Notes on a minibinder for a bacterial DUF2218 domain-containing protein

The starting design is a 75-residue, four-helix minibinder that sits across the helices and an adjoining loop of its target, a bacterial DUF2218 domain-containing protein. All structures and shifts in binding described here are computed, and none has been checked by experiment.

Target sequence: MSHSNFHSTTTFTLNDSTRLVRRLCKHWAHKLTTEYNEEESKVDFGDGKVALFYPQERSLTIKLTTPTESELETIQSVIDRHIERMIPEDEKIDIQWQSSL

Starting design: QQQLQRRAAAILRRALREGNGPVLHLFAFLDDDERFMQEVIAQNPPDEQAELRRFRRAGQREARRAARRRRRRRQ

Predicted structure:
Amino acid sequence: MSHSNFHSTTTFTLNDSTRLVRRLCKHWAHKLTTEYNEEESKVDFGDGKVALFYPQERSLTIKLTTPTESELETIQSVIDRHIERMIPEDEKIDIQWQSSL
Amino acid sequence: QQQLQRRAAAILRRALREGNGPVLHLFAFLDDDERFMQEVIAQNPPDEQAELRRFRRAGQREARRAARRRRRRRQ
Repeated sequence: MSHSNFHSTTTFTLNDSTRLVRRLCKHWAHKLTTEYNEEESKVDFGDGKVALFYPQERSLTIKLTTPTESELETIQSVIDRHIERMIPEDEKIDIQWQSSL
Repeated sequence: QQQLQRRAAAILRRALREGNGPVLHLFAFLDDDERFMQEVIAQNPPDEQAELRRFRRAGQREARRAARRRRRRRQ
């Protein structure tokens, strides 16, 4: 195992963050450990890969942790695509991931 | 969008070139959108597409096994 994990975070504006997080957790609940709470939700991808979701009134913050950089990139891509599919077609969002210090 | 497809294709191509089986499996396990994955695989050279499909089938089998295990354990 590496000596450190890789982290990234995004915060972006959207109309209904709570509904989006609920849909994401429901989507993966049949094959992954998920925890849905009003303030903080979790999707555990296993083997040290975890996404935490912090919904607010008009925004969503996602914090992602993985053991390797390639896994970080992979899960970012998977999350981005699932979110784009789950929001209304006429809603525009801008997801920008930043590495955490 | 097309940007999302290009990023996924780049990640998969690098993982294949580098022999990064864990990343290939992770994509296959997490992403069950068949149309999207077929489009991403098609962006690779023909000889590499067969290998990517093998990884995808293996990851999908593991995802189905995980779903069955979770149903049994939630009782």

On binder helix 1, Arg7 and Arg14 form salt bridges with target Asp80 and Glu73. Helix 2 lays Leu26, Phe27 and Leu30 against a largely nonpolar patch around target Phe45, Thr74, Ile75 and Val78. Binder Asp31 and Asp33 pair with target Arg81, while binder Phe29, Ala66 and Arg70 meet the target loop running from His30 to Thr33. This design is the first reference.

Round 1 puts glutamine in place of Leu4 and isoleucine in place of Leu26, and predicted binding is about the same. Ile26 keeps the leucine's neighbours, target Lys49, Glu71, Thr74 and Ile75, as suits a similar hydrocarbon. Gln4 holds on to target Arg81 but lets go of Asp80 and Glu84. Neither replacement is kept.

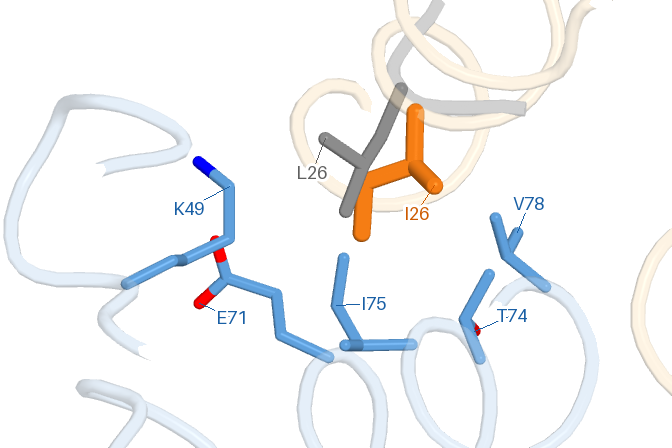
Isoleucine (orange) in place of Leu26 (gray), with target Lys49, Glu71, Thr74 and Ile75 in blue. The close-ups each come from a single predicted structure, whose polar contacts are dashed; a bond that most other predictions lack is treated as absent in the text.

Round 2, with tryptophan in place of Phe29, is expected to give a weaker binder. The backbone hydrogen bond to target Lys31 survives, but packing against that lysine goes, as does the backbone bond from binder Leu30 to target Trp28. The larger ring may fit poorly against the loop, and phenylalanine stays.

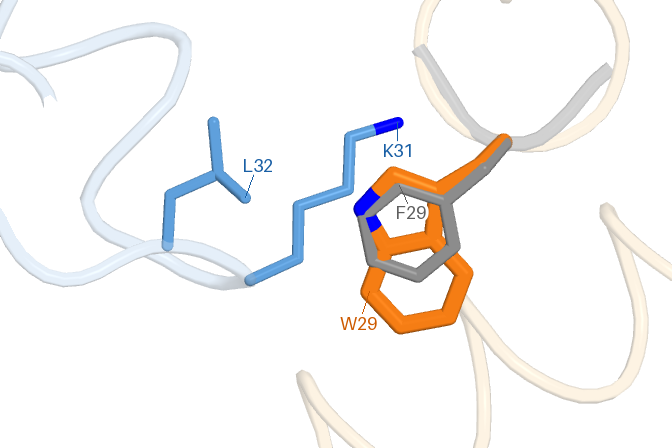
Tryptophan in place of Phe29, beside target Lys31 and Leu32.

Round 3 has histidine in place of Phe27 and phenylalanine in place of Leu30; a weaker binder is expected. Both positions lose touch with target Val78, although Phe30 reaches target Leu32 and Ile75 and adds a backbone hydrogen bond to His82. Either the polar histidine or the added bulk could be responsible. The reference stands.

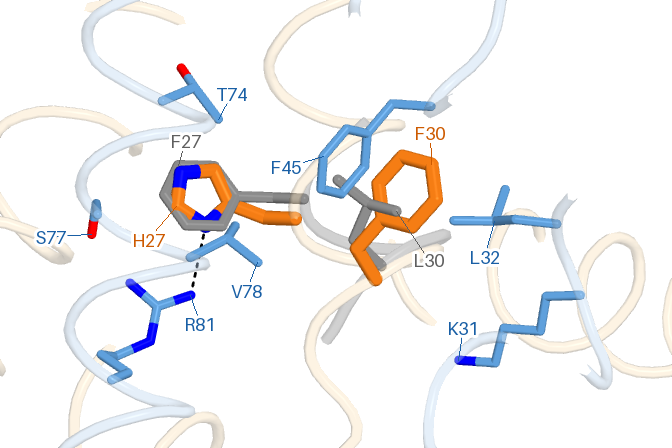
Histidine in place of Phe27 and phenylalanine in place of Leu30, with target Phe45, Thr74 and Val78.

With alanine in place of Pro22 and glutamine in place of Arg70, the round 4 design is expected to be a stronger binder and becomes the reference. Gln70 preserves the hydrogen bonds to the backbone of target Ala29 and Leu32 and lies against His30 and Lys31, giving up the bond to Thr33. Ala22 only grazes target Glu71. A neutral amide may suit this lysine-bearing loop, but removing proline from helix 2 could matter too.

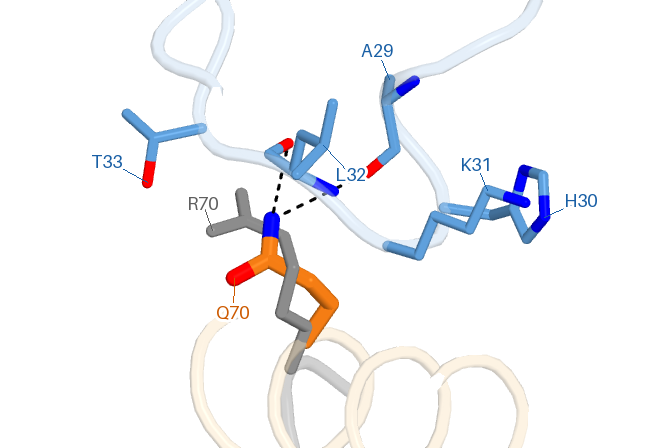
Glutamine in place of Arg70, along target Ala29 to Thr33.

Round 5 brings asparagine in place of Arg7 and tryptophan in place of Leu30, and is expected to yield a far weaker binder. Short, neutral Asn7 loses the salt bridge to target Asp80 and the hydrogen bond to Gln76. Trp30 trades target Val78 for Leu32, while binder Leu26 and Phe29 lose some packing, which suggests crowding. Both replacements are dropped.

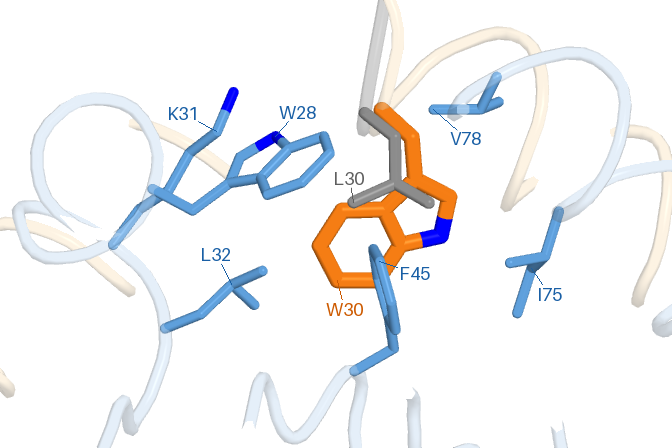
Tryptophan in place of Leu30, among target Leu32, Phe45, Ile75 and Val78.

In round 6, tyrosine in place of Gln70 is expected to weaken the binder. The ring rests on target His30, but the bonds to the backbone of target Ala29 and Leu32 disappear. A rigid ring probably cannot position a hydrogen-bond donor as the flexible glutamine does, and Gln70 remains.

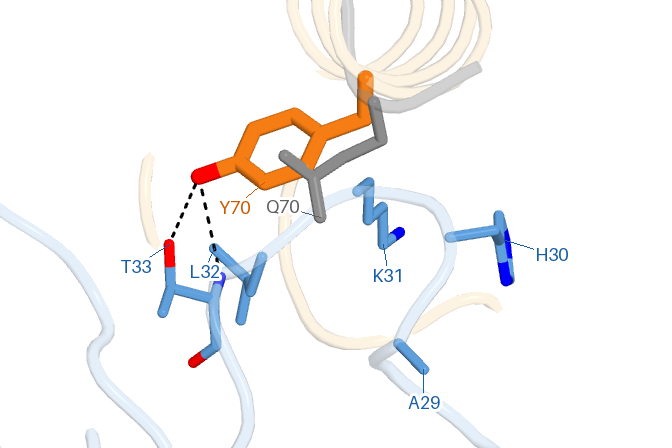
Tyrosine in place of Gln70, with target Ala29, His30 and Leu32.

Round 7 combines tyrosine in place of Leu4 with tyrosine in place of Gln70, and the expectation is again a weaker binder. Tyr4 adds contact with target Asp80, and Tyr70 leans on target Ala29 and His30. The extra packing apparently does not repay the missing backbone bonds, so the reference holds.

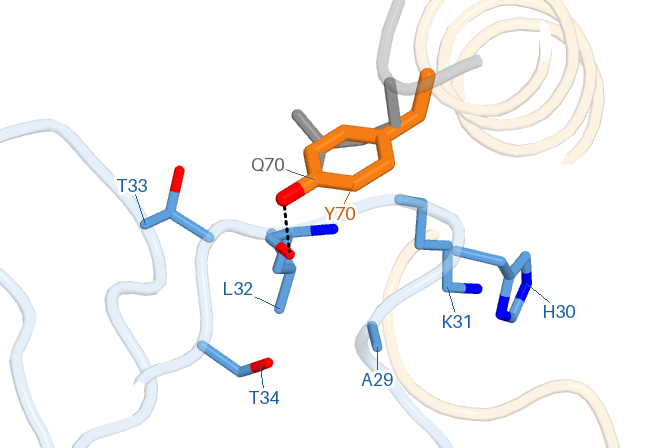
Tyrosine in place of Gln70, along target Ala29 to Thr34.

Glutamine in place of Leu4 and glutamate in place of Ala66, in round 8, are expected to make a weaker binder and are not kept. Gln4 gains a hydrogen bond to target Glu84. Glu66 touches target Lys31 without forming a salt bridge, and nearby binder Gln70 loses its bonds to the loop backbone. Since Gln4 was tolerated in round 1, Glu66 is the likelier cause.

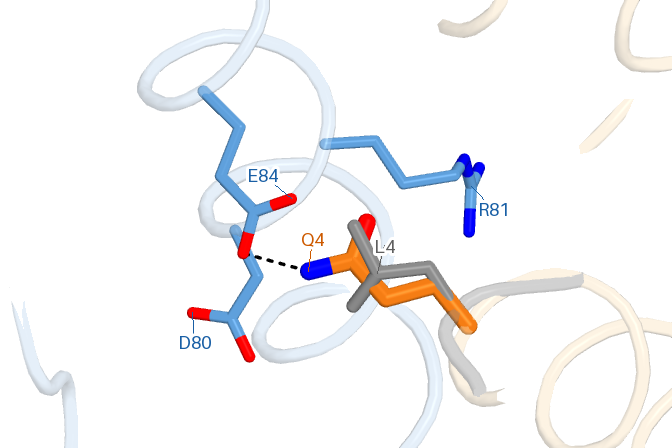
Glutamine in place of Leu4, near target Asp80, Arg81 and Glu84.

Round 9 sets threonine in place of Arg14 and phenylalanine in place of Leu30, for what is expected to be a much weaker binder. Thr14 cannot reach target Glu73, and binder Arg7 also loses its salt bridge to target Asp80. Phe30 again gives up target Val78. Lost charge pairing and excess bulk may both contribute, and the reference is unchanged.

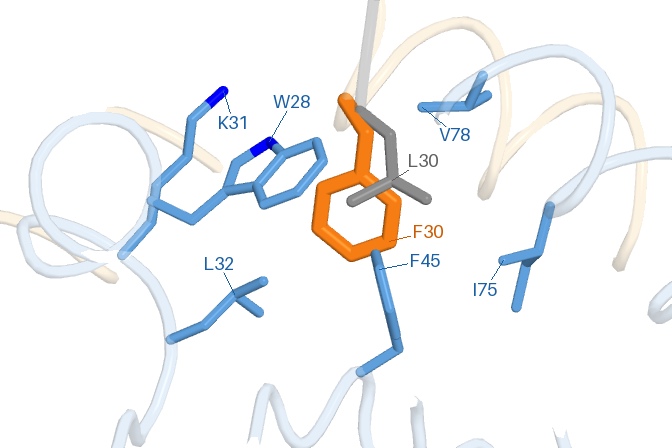
Phenylalanine in place of Leu30, with target Leu32, Phe45 and Val78.

Round 10 puts glutamate in place of Asp31, and the design is expected to be a stronger binder. The salt bridge to target Arg81 persists, and the longer side chain now also packs against target Val78 and Arg81. The extra methylene seems to add nonpolar contact while preserving the charge pair. This becomes the reference.

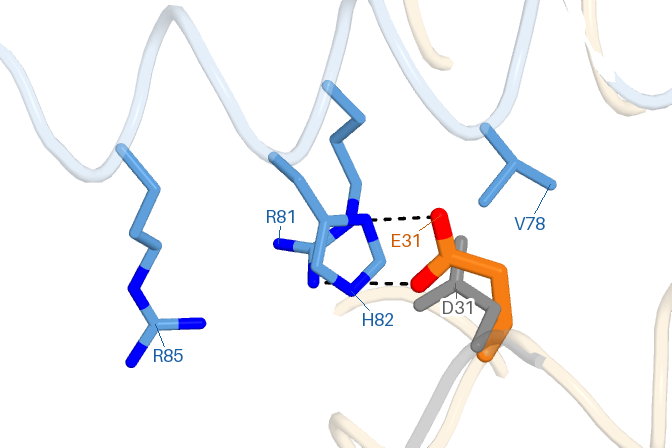
Glutamate in place of Asp31, beside target Val78, Arg81, His82 and Arg85.

In round 11, methionine in place of Phe29 and phenylalanine in place of Glu31 are expected to leave a far weaker binder. Met29 retains its backbone bond but no longer packs against target Lys31 and Leu32. Phe31 covers target Ser77, Val78 and Arg81, yet has no charge to offer the arginine. A new salt bridge from binder Asp32 to target Lys31 does not appear to compensate, and neither replacement stays.

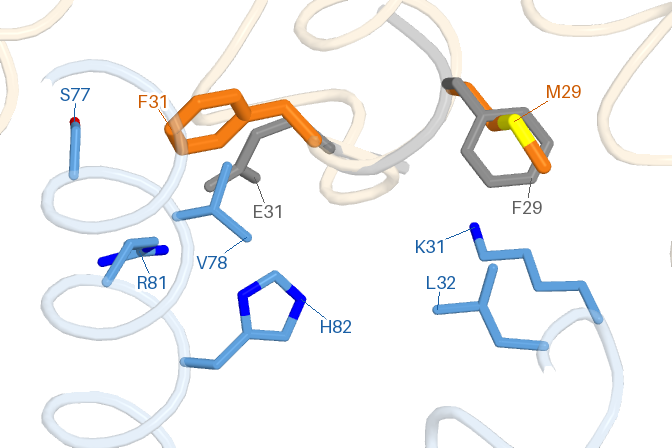
Methionine in place of Phe29 and phenylalanine in place of Glu31, with target Lys31, Leu32, Val78 and Arg81.

Round 12 carries glutamine in place of Ala63 and serine in place of Gln70; a much weaker binder is expected. Binder position 63 only brushes target Lys31 either way. Serine looks too short to span the gap, losing the bond to the backbone of target Leu32 and close contact with His30 and Lys31. The reference stands.

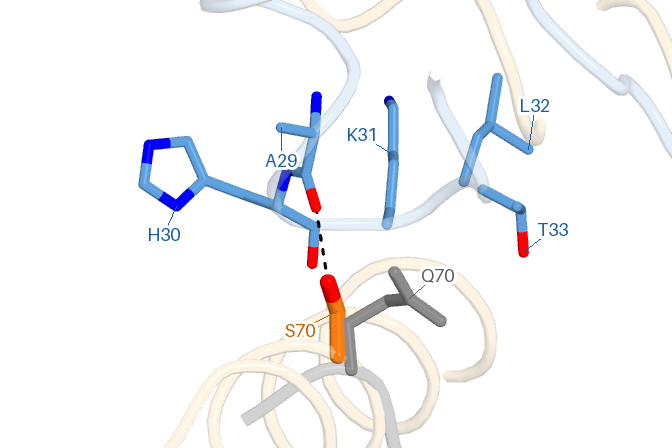
Serine in place of Gln70, with target His30, Lys31 and Leu32.

With methionine in place of Phe27 and glutamine in place of Glu48, round 13 is expected to produce a stronger binder, and both replacements enter the reference. Met27 rests on target Thr74 as phenylalanine did, and binder position 48 has no lasting contact with the target. Binder Leu4 picks up target Asp80, but the contacts do little to explain the gain.

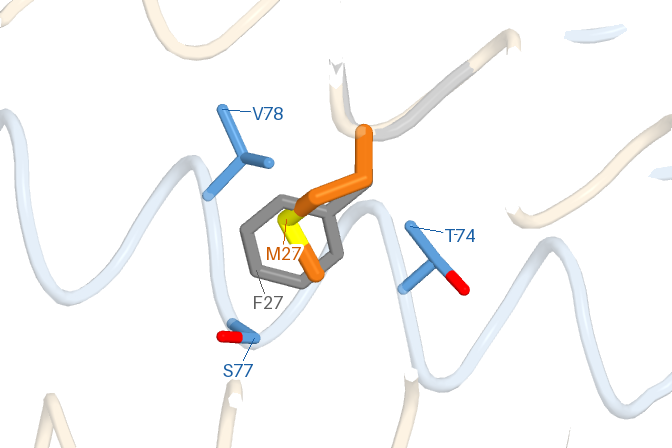
Methionine in place of Phe27, near target Thr74, Ser77 and Val78.

Round 14 has leucine in place of Met27 and valine in place of Glu31, and is expected to give a weaker binder. Leu27 still meets target Thr74, whereas Val31 only skims target Val78, Arg81 and His82. Losing the glutamate's packing and salt bridge is the likelier cost. Both are set aside.

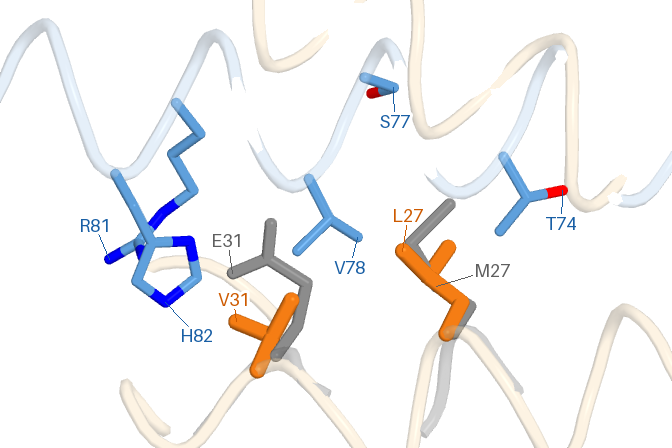
Leucine in place of Met27 and valine in place of Glu31, with target Thr74, Val78 and Arg81.

Histidine in place of Gln1 and aspartate in place of Ala66 are expected to weaken the binder in round 15, and are not kept. Binder position 1 had little contact to lose. Asp66 sits only loosely by target Lys31, while binder Gln70 and Arg73 lose their hydrogen bonds to target Leu32 and Thr33. As in round 8, an acid here seems to disturb its neighbours' hold on the loop.

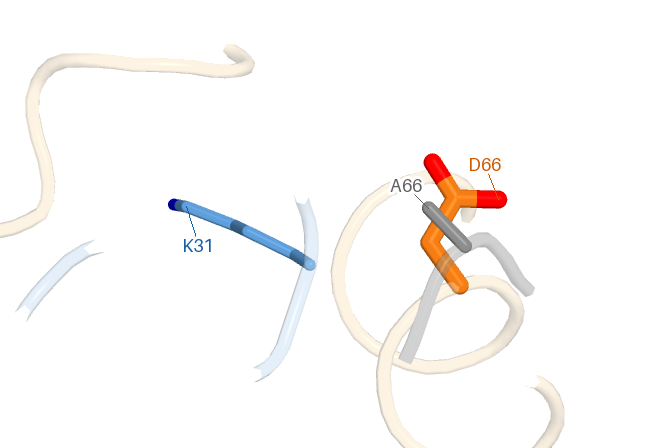
Aspartate in place of Ala66, beside target Lys31.

Round 16, with alanine in place of Arg17 and tyrosine in place of Phe55, leaves expected binding essentially unchanged. Neither position engages the target steadily before or after, and the reference holds.

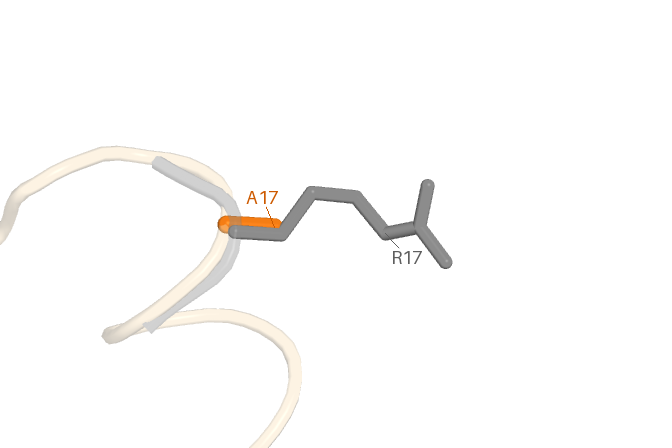
Alanine in place of Arg17, with no target residue near enough to show.

Round 17 pairs histidine in place of Asn44 with tyrosine in place of Phe55, and the design is expected to bind about as well as the reference. Both lie outside the interface, and neither is carried forward.

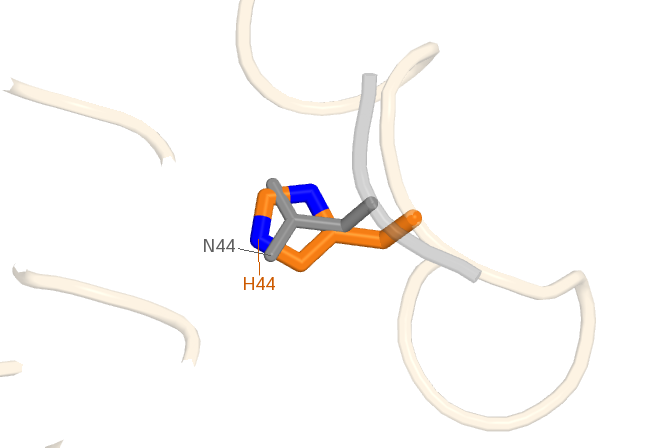
Histidine in place of Asn44, with no target residue in range.

Round 18 puts glutamine in place of Leu4 and leucine in place of Phe29, with no clear change in predicted binding. Gln4 exchanges some packing for a hydrogen bond to target Glu84. Leu29 keeps only the backbone bond to target Lys31, which suggests that the ring's packing is dispensable in this combination. The reference stays.

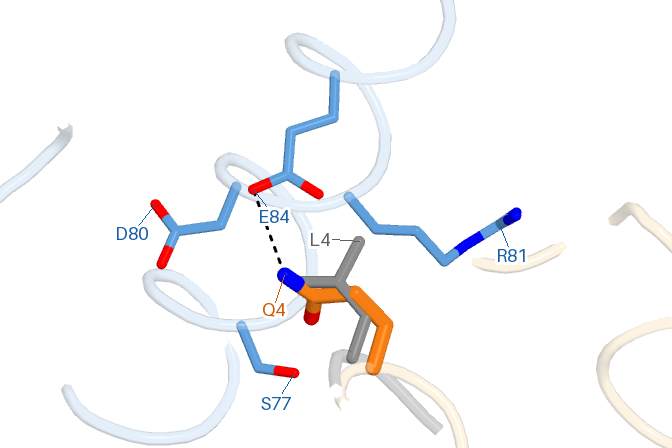
Glutamine in place of Leu4, with target Ser77, Asp80, Arg81 and Glu84.

The best design is that of round 13, carrying Ala22, Met27, Glu31, Gln48 and Gln70. It is expected to be a far stronger binder than the start, and its interface is modelled with confidence.

Final design: QQQLQRRAAAILRRALREGNGAVLHLMAFLEDDERFMQEVIAQNPPDQQAELRRFRRAGQREARRAARRQRRRRQ

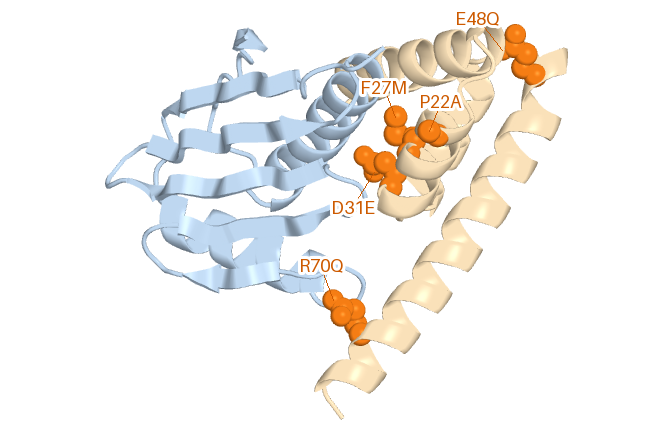
The whole final complex, with the target pale blue, the binder pale orange and side chains that differ from the start as orange spheres.

Along the target's charged helix, the predictions favor complementary charges: binder Arg7 and Arg14 opposite target Asp80 and Glu73, and binder Glu31 and Asp33 opposite target Arg81. Glutamate at binder position 31, which both pairs and packs, is the only gain traced to a single replacement. Designs that removed either arginine or made position 31 nonpolar fared worse, though each carried another change.

On the nonpolar patch, the predictions favor moderately sized hydrophobic side chains: leucine or isoleucine at binder position 26, methionine at 27 (seen only alongside Gln48) and leucine at 30. Every design with an aromatic ring at 30 fell back, as did the one with tryptophan at 29.

At the target loop, they favor a small alanine at binder position 66 and, at 70, a flexible donor such as glutamine that can reach the target backbone. Acids at 66, and tyrosine or serine at 70, are best avoided.